The target is a UspA domain-containing protein from a Candidatus Lokiarchaeota archaeon, and the sequence shown may be just one of its domains. The binder is a 64-residue minibinder.

Target: MYKKILLAMDSSDDAQRAAQKAIEFKKQWDSEVIAFHSTEHHFIPQEIPLSSQISNFTHYSIPPSAYNEIEKVYKEHGKEILKNLEDNFAEEELDVETRLISVKRPAQYIIETVEKENIDLVILGCKGAHSKLKEVFIGSVAQSVVNKAPCDVLVVR

Starting binder: MKKIYYKAIPVGDFYLVLRFDIEKGMVKIYPVPKDKNVKEVLKEQSSDDLTDEEIEEIEELIKQ

The predicted pose of the binder on its target:
């Protein structure tokens, strides 16, 4: 049925159930599965407020070394997410291509990739790990993908 | 995978203590002057944010 599936991954329970659907579809149709995780949507503070007891300044700009360490941590976390996914596919004797994306927000990456790589199904979790609006019926990434992606979209609860 | 963890970065006269909340995708930063008592600084800055156990963990991290 589906030949090429794009799976959006994070550490959320919804994303884990989405990954299981991708495994089931690959078993059923021998679909190519490409999975990705994006580090772009993490919040990184821009300045540190300082008390007068610590510094003559009320704020301290984040140095490049701190930004580099923050990015390193999020990349290591993203690699772990994708490694665990690869292990889950391997337990079922299946291949999966994984990608760690650091410059594009998830929805943007999905929409561009569907067009460029002829994706015929996108699978993603309903809310994702970084949803700030718990009372929203569907997360912002899923809403944007459903509204804009030119292919079938499976949103997994 | 650990949901909260810490890194300390020496920057000039400070350690910048990074507290990562991986699930929320957030990081908080606590500046600790190298010449001051770590526990006292962290209790003053973060009495509502950090537990005593977290402050102990950060102190040990800086000593490495």
């Amino acid at each position: 049925m589906y030949k090429k599936i794009l799976l959006a991954m994070d550490s959320s329970d919804d994303a884990q159930r989405a990954a299981q659907k991708a495994i089931e579809f690959k078993k059923q149709w021998d679909s190519e599965v490409i999975a990705f995780h994006s580090t772009e949507h993490h919040f990184i503070p821009q300045e540190i407020p300082l008390s007068s007891q610590i510094s003559n300044f009320t704020h301290y700009s984040i140095p490049p070394s701190a930004y580099n360490e923050i990015e390193k941590v999020y990349k290591e976390h993203g690699k772990e997410i994708l490694k665990n996914l690869e292990d889950n596919f391997a337990e079922e004797e299946l291949d999966v291509e994984t990608r760690l994306i650091s410059v594009k927000r998830p929805a943007q990456y999905i929409i561009e990739t569907v067009e460029k790589e002829n994706i015929d199904l996108v699978i993603l979790g309903c809310k994702g790990a970084h949803s700030k609006l718990k009372e929203v019926f569907i997360g912002s990434v899923a809403q944007s993908v459903v509204n804009k992606a030119p292919c079938d979209v499976l949103v997994v609860r | 995978m650990k949901k909260i963890y810490y890194k300390a970065i020496p920057v000039g006269d400070f350690y910048l203590v990074l507290r990562f909340d991986i699930e929320k995708g957030m990081v908080k930063i606590y500046p600790v002057p190298k010449d001051k008592n770590v526990k006292e600084v962290l209790k003053e800055q973060s009495s509502d944010d950090l537990t005593d156990e977290e402050i102990e963990e950060i102190e040990e991290l800086i000593k490495q």

The site combines a target helix carrying A66, E69, I70, V73, Y74 and H77 with a strand-and-loop region that includes I48, L50, I54, Y60 and P63. The binder covers this largely hydrophobic surface with three strands. All structures and binding effects here are computed, and none is measured. Each step applies its swaps to the running best, initially the starting binder, and is compared with it.

The first step, L16→R/F20→L, ranks worse. Binder L16 originally lies against target I48, Y60 and P63, and binder F20 against target I70 and V73. The variant cannot be placed reliably, so its contacts are unknown. A charged arginine in a hydrophobic patch is a plausible cause, though the swaps are not separated.

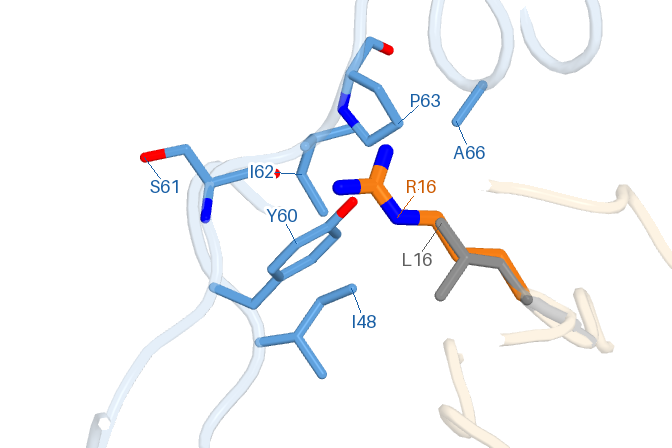
L16→R, overlaid on the earlier pose near target I48, Y60 and P63, with the old side chain gray, the new one orange and target residues blue. Each close-up shows one of several predicted models, with close polar atoms joined by dashes; the discussion ignores those that don't recur across predictions.

K7→Q/I22→L is predicted to impair binding. Binder K7, on the first strand, forms a salt bridge with target E69, while loop residue I22 rests on target H77. No dependable pose emerges. Leucine stays hydrophobic but glutamine gives up the charge, making the salt bridge the likelier issue.

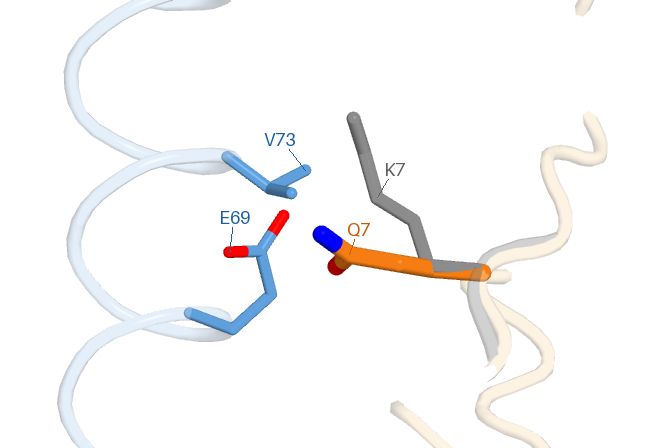
K7→Q, overlaid on the earlier pose beside target E69 and V73.

With L16→M/F20→W, the design is less likely to bind, by the model. Both second-strand positions remain hydrophobic, yet the binder's placement becomes uncertain. The longer methionine or the bulkier tryptophan may fit poorly where the originals meet target Y60 and I70, respectively.

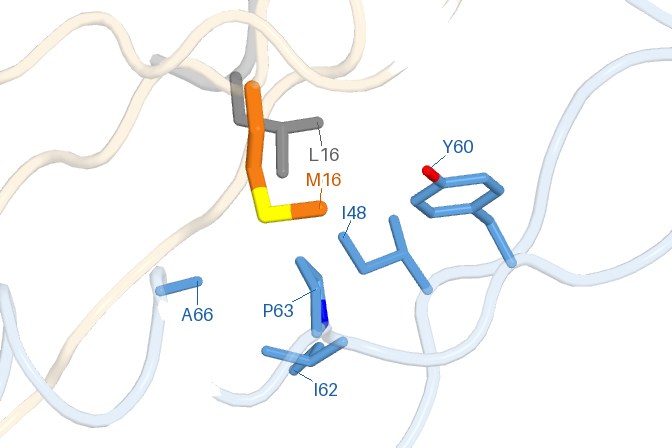
L16→M near target I48, Y60 and P63.

I29→G/P33→M ranks about the same and is not kept. On the binder's third strand, position 29 gives up side-chain contact with target P45, I48 and I62, and the glycine instead makes backbone hydrogen bonds with target P49 and S51. M33 finds no lasting replacement for the proline's contact with target I54. The pose moves, and new contacts may offset the lost ones.

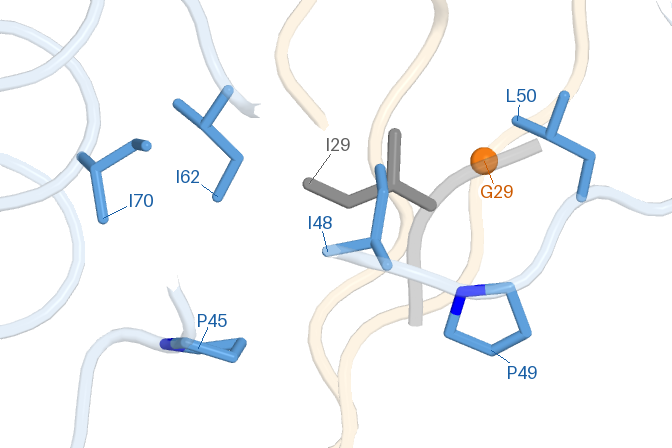
I29→G among target P45, I48, P49 and I62.

P33→L/E44→D is a predicted loss. Binder P33 sits against target I54, whereas binder E44, in a helix, only grazes target Q53. The variant's pose is unresolved. Removing proline frees the backbone and adds bulk, either of which could unsettle this edge.

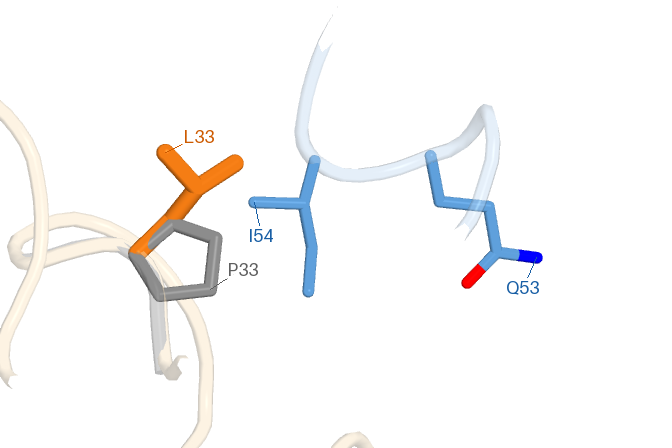
P33→L beside target Q53 and I54.

K7→Q/V11→S is expected to hurt. Along with the charge facing target E69, the binder loses a valine that lies on target Y60 and P63. There is no trustworthy pose to inspect, but a small polar serine would cover those rings poorly. Both variants with Q7 fall behind, which casts suspicion on it without isolating it.

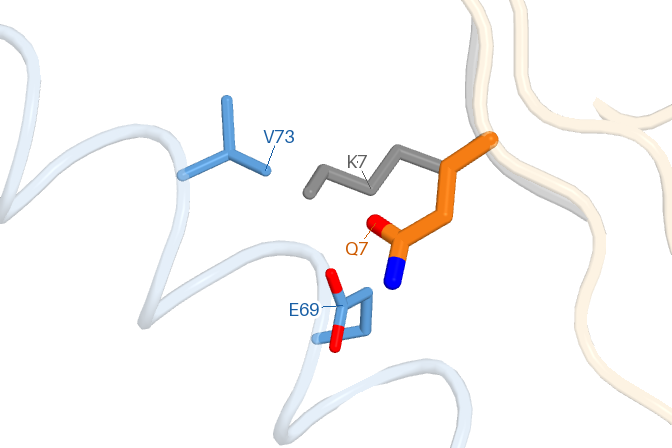
K7→Q, overlaid on the earlier pose near target E69 and V73.

L18→E/E23→L ranks far worse. Binder L18, on the second strand, lies against target E69, while loop residue E23 hardly reaches target A129. The model settles on no clear arrangement. A glutamate at 18 would put negative charge beside negative charge, a reasonable explanation for so large a drop.

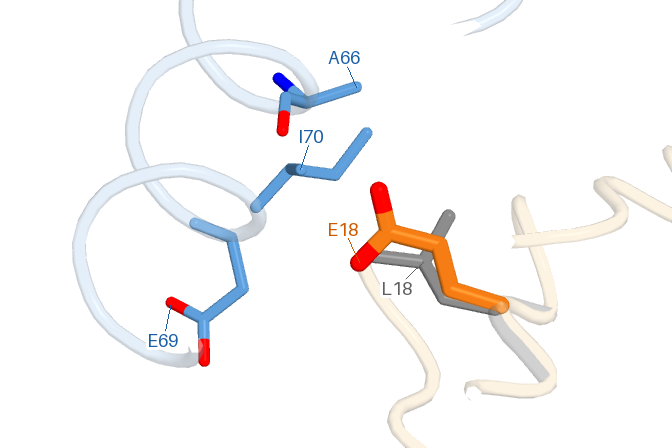
L18→E, overlaid on the earlier pose among target A66, E69 and I70.

M1→K/L18→R is also predicted to impair binding, again without a reliable pose. Binder M1 originally touches target H77 and E80. Both new charges might seem to complement nearby target glutamates, but position 18 also neighbours target A66 and I70. It may need a nonpolar surface more than a charge of either sign.

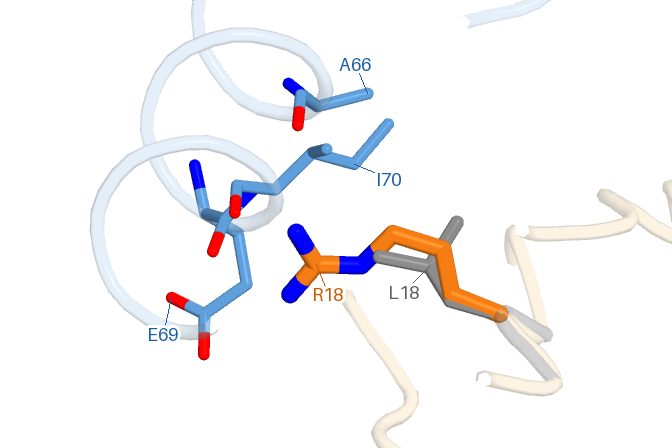
L18→R, overlaid on the earlier pose among target A66, E69 and I70.

F20→L/P31→Q brings no appreciable predicted change, and the running best stays. Binder L20 keeps the phenylalanine's contacts with target I70 and V73. Binder position 31 leaves target I48 and L50 for F57 as the pose shifts. Since leucine can serve at 20, L16→R becomes the stronger suspect in the first step.

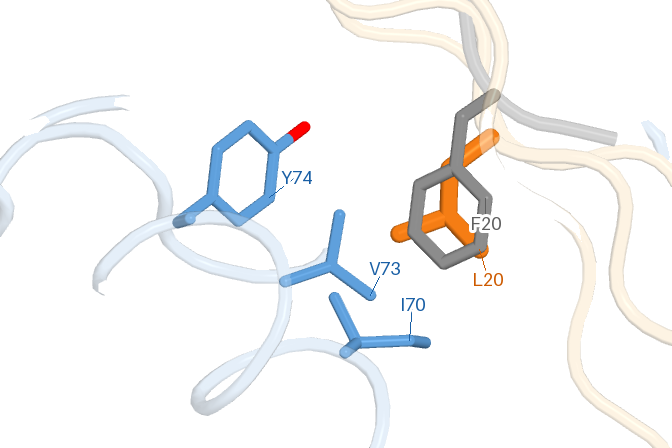
F20→L against target I70, V73 and Y74.

F14→W/L18→N ranks worse. Binder F14, on the second strand, originally touches target I54, and the variant's contacts cannot be read with confidence. Asparagine is another polar replacement for L18 in a design that falls behind, so the result says little about the tryptophan itself.

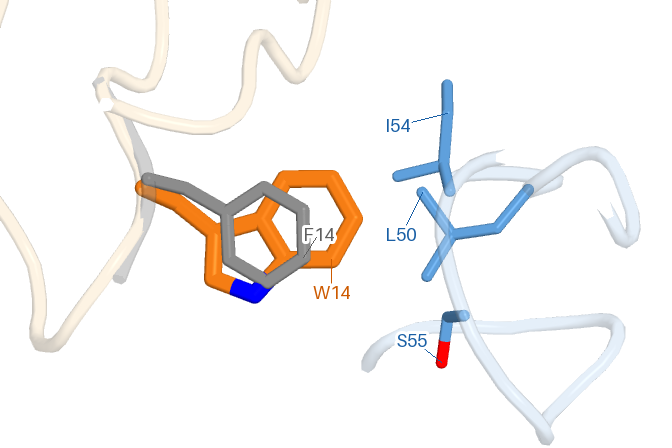
F14→W, overlaid on the earlier pose near target L50, I54 and S55.

F14→Y/K36→E makes binding less likely, by the model. Binder loop residue K36 donates a hydrogen bond to the backbone of target Q53, which a glutamate side chain could not normally do. Tyrosine meanwhile adds a hydroxyl near hydrophobic target I54. With the pose uncertain, either swap could be responsible.

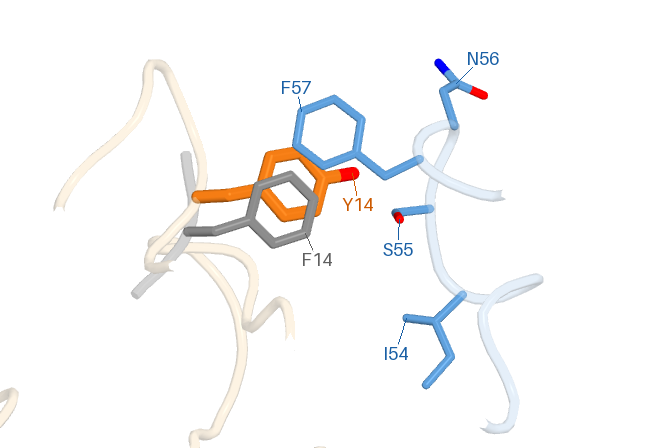
F14→Y near target I54, S55 and F57.

For E44→R/Q45→I, the result is a predicted loss. These binder helix residues only brush target Q53 and I54, respectively, and the variant has no well-defined placement. Such faint contacts do not explain the outcome.

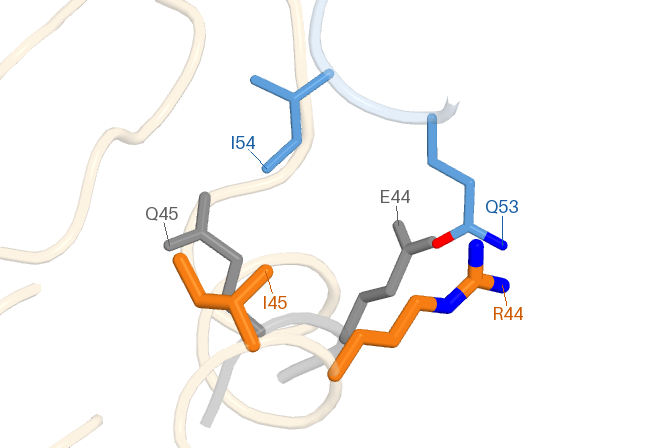
E44→R/Q45→I beside target Q53 and I54.

E44→D alone leaves the ranking essentially level and is not adopted. The shorter binder side chain keeps its charge and now rests against target Q53. This points to P33→L as the likelier problem in their earlier pairing.

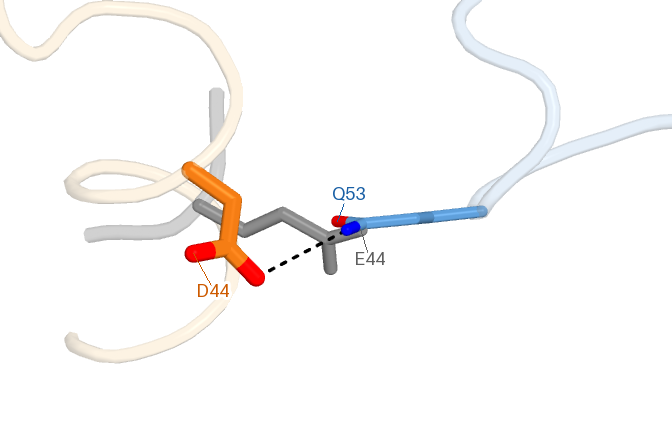
E44→D next to target Q53.

Y5→R/F14→W is predicted to improve binding and becomes the running best. Where binder F14 reached only target I54, W14 spreads across L50, I54, S55 and Y60. On the binder's first strand, R5 only skims target V73 and H77, loosening the tyrosine's hold on V73. Elsewhere, binder I22 gains target Y74 and binder P31 gains target Y60, while binder M1 loses its contacts. The broad indole ring is an attractive explanation, although the two swaps share the credit.

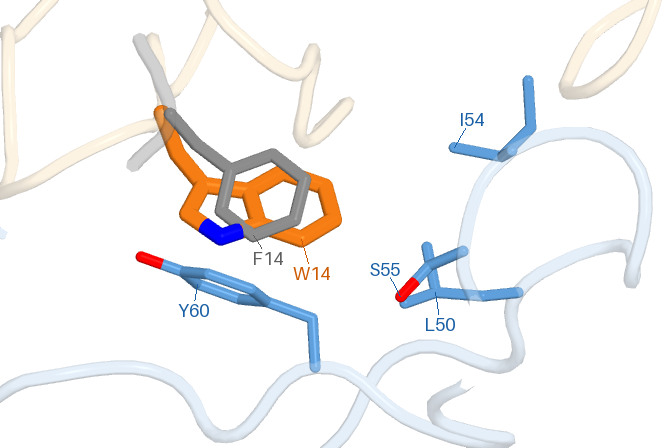
F14→W among target L50, I54, S55 and Y60.

I22→L, on that background, is a predicted gain and is carried forward. The binder's leucine touches target Y74 and H77 just as the isoleucine did, and binder V27 picks up target I44. Moving the side-chain branch may let the loop sit more comfortably against the rings. The result also strengthens the case against K7→Q, its earlier partner, though the background differs.

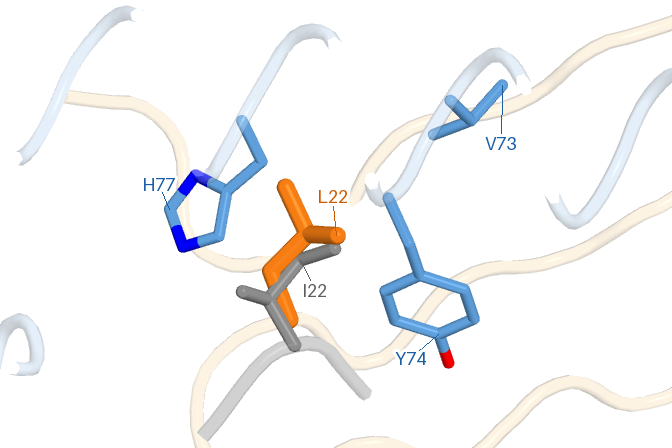
I22→L beside target V73, Y74 and H77.

V27→W/P33→M is expected to hurt badly. Binder V27, on the third strand, fits against target I44 and I70. W27 reaches target P45, I62, I70 and Y74 and hydrogen-bonds to the backbone of H42, but the pose shifts. Binder W14 loses target L50, S55 and Y60, and binder M33 fails to hold target I54. Since P33→M appeared earlier in a neutral pair, the bulk at 27 is the likelier cause: a residue can gain contacts while displacing good ones elsewhere.

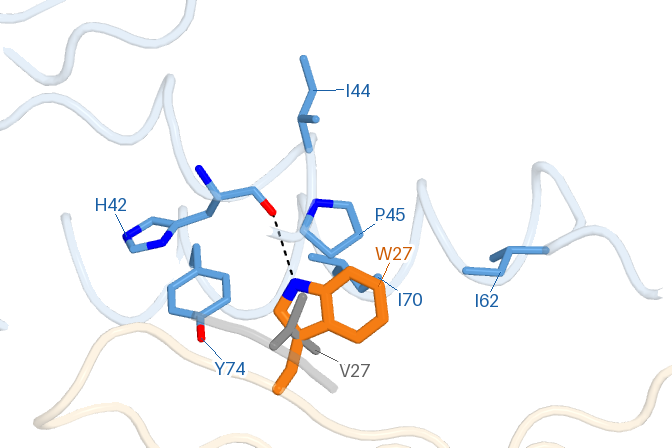
V27→W among target H42, I44, P45, I62, I70 and Y74.

K24→R makes no real difference to the ranking and is left out. The binder loop keeps its positive charge, but a backbone hydrogen bond to target H42 fades to a glancing contact. This position seems indifferent between the two basic residues.

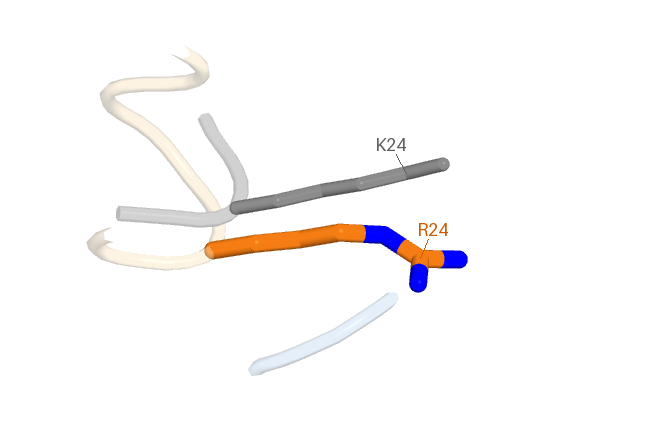
K24→R, with no target residue near enough to be drawn.

L16→V/K36→Y ranks better and becomes the running best. Binder V16 keeps the leucine's contacts with target Y60 and P63 using a smaller side chain that suits a strand. Binder Y36 still lies against target I54 and now hydrogen-bonds to its backbone instead of that of Q53. Binder L18 gains target I70, while binder W14 lets go of target S55. Closer seating of the sheet and an aromatic ring against I54 could both contribute, but neither swap is tested alone.

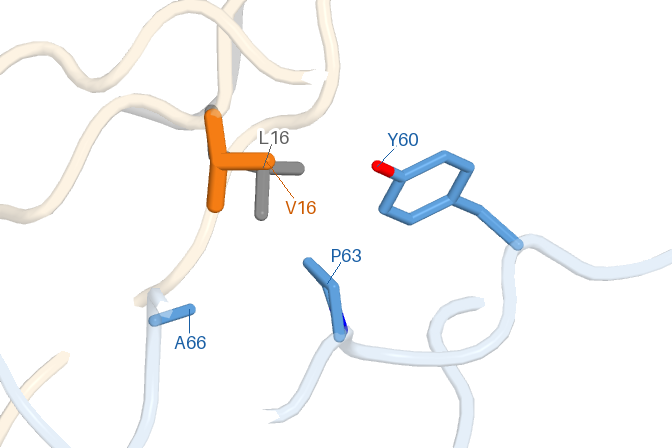
L16→V near target Y60, P63 and A66.

The overall best design carries Y5→R/F14→W/L16→V/I22→L/K36→Y. It ranks far better than the start, and its predicted interface is confident.

Final binder: MKKIRYKAIPVGDWYVVLRFDLEKGMVKIYPVPKDYNVKEVLKEQSSDDLTDEEIEEIEELIKQ

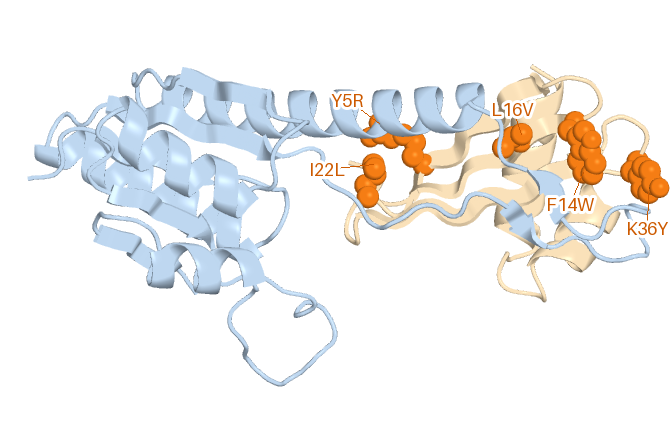
The final complex, with the target pale blue, the binder pale orange and side chains that differ from the start as orange spheres.

Against this target, the predictions favor a hydrophobic sheet face with a polar rim. Binder L18, F20 and L22 follow the target helix from E69 and I70 to Y74 and H77. Binder V11 and V16 cover target P63, while V27 and I29 meet target I44, I48, I62 and I70. A broad aromatic is favored at binder position 14, against target L50 and Y60, and compact nonpolar residues at 16 and 27.

At the rim, the favored design has positive side chains facing the helix's glutamates: in the final model, binder K7 pairs with target E69 and binder R5 with target E80. Binder Y36 and Q45 combine contact with target I54 and hydrogen bonds to the target backbone, while the binder backbone at 24 to 26 bonds to target H42 and Y74.

The predictions argue against polar or charged residues at binder position 18, especially an acid, against long side chains at 16 or tryptophan at 27, and against removing the charge at 7. These warnings all come from paired swaps, so they are less certain than the isolated predicted gain from leucine at 22.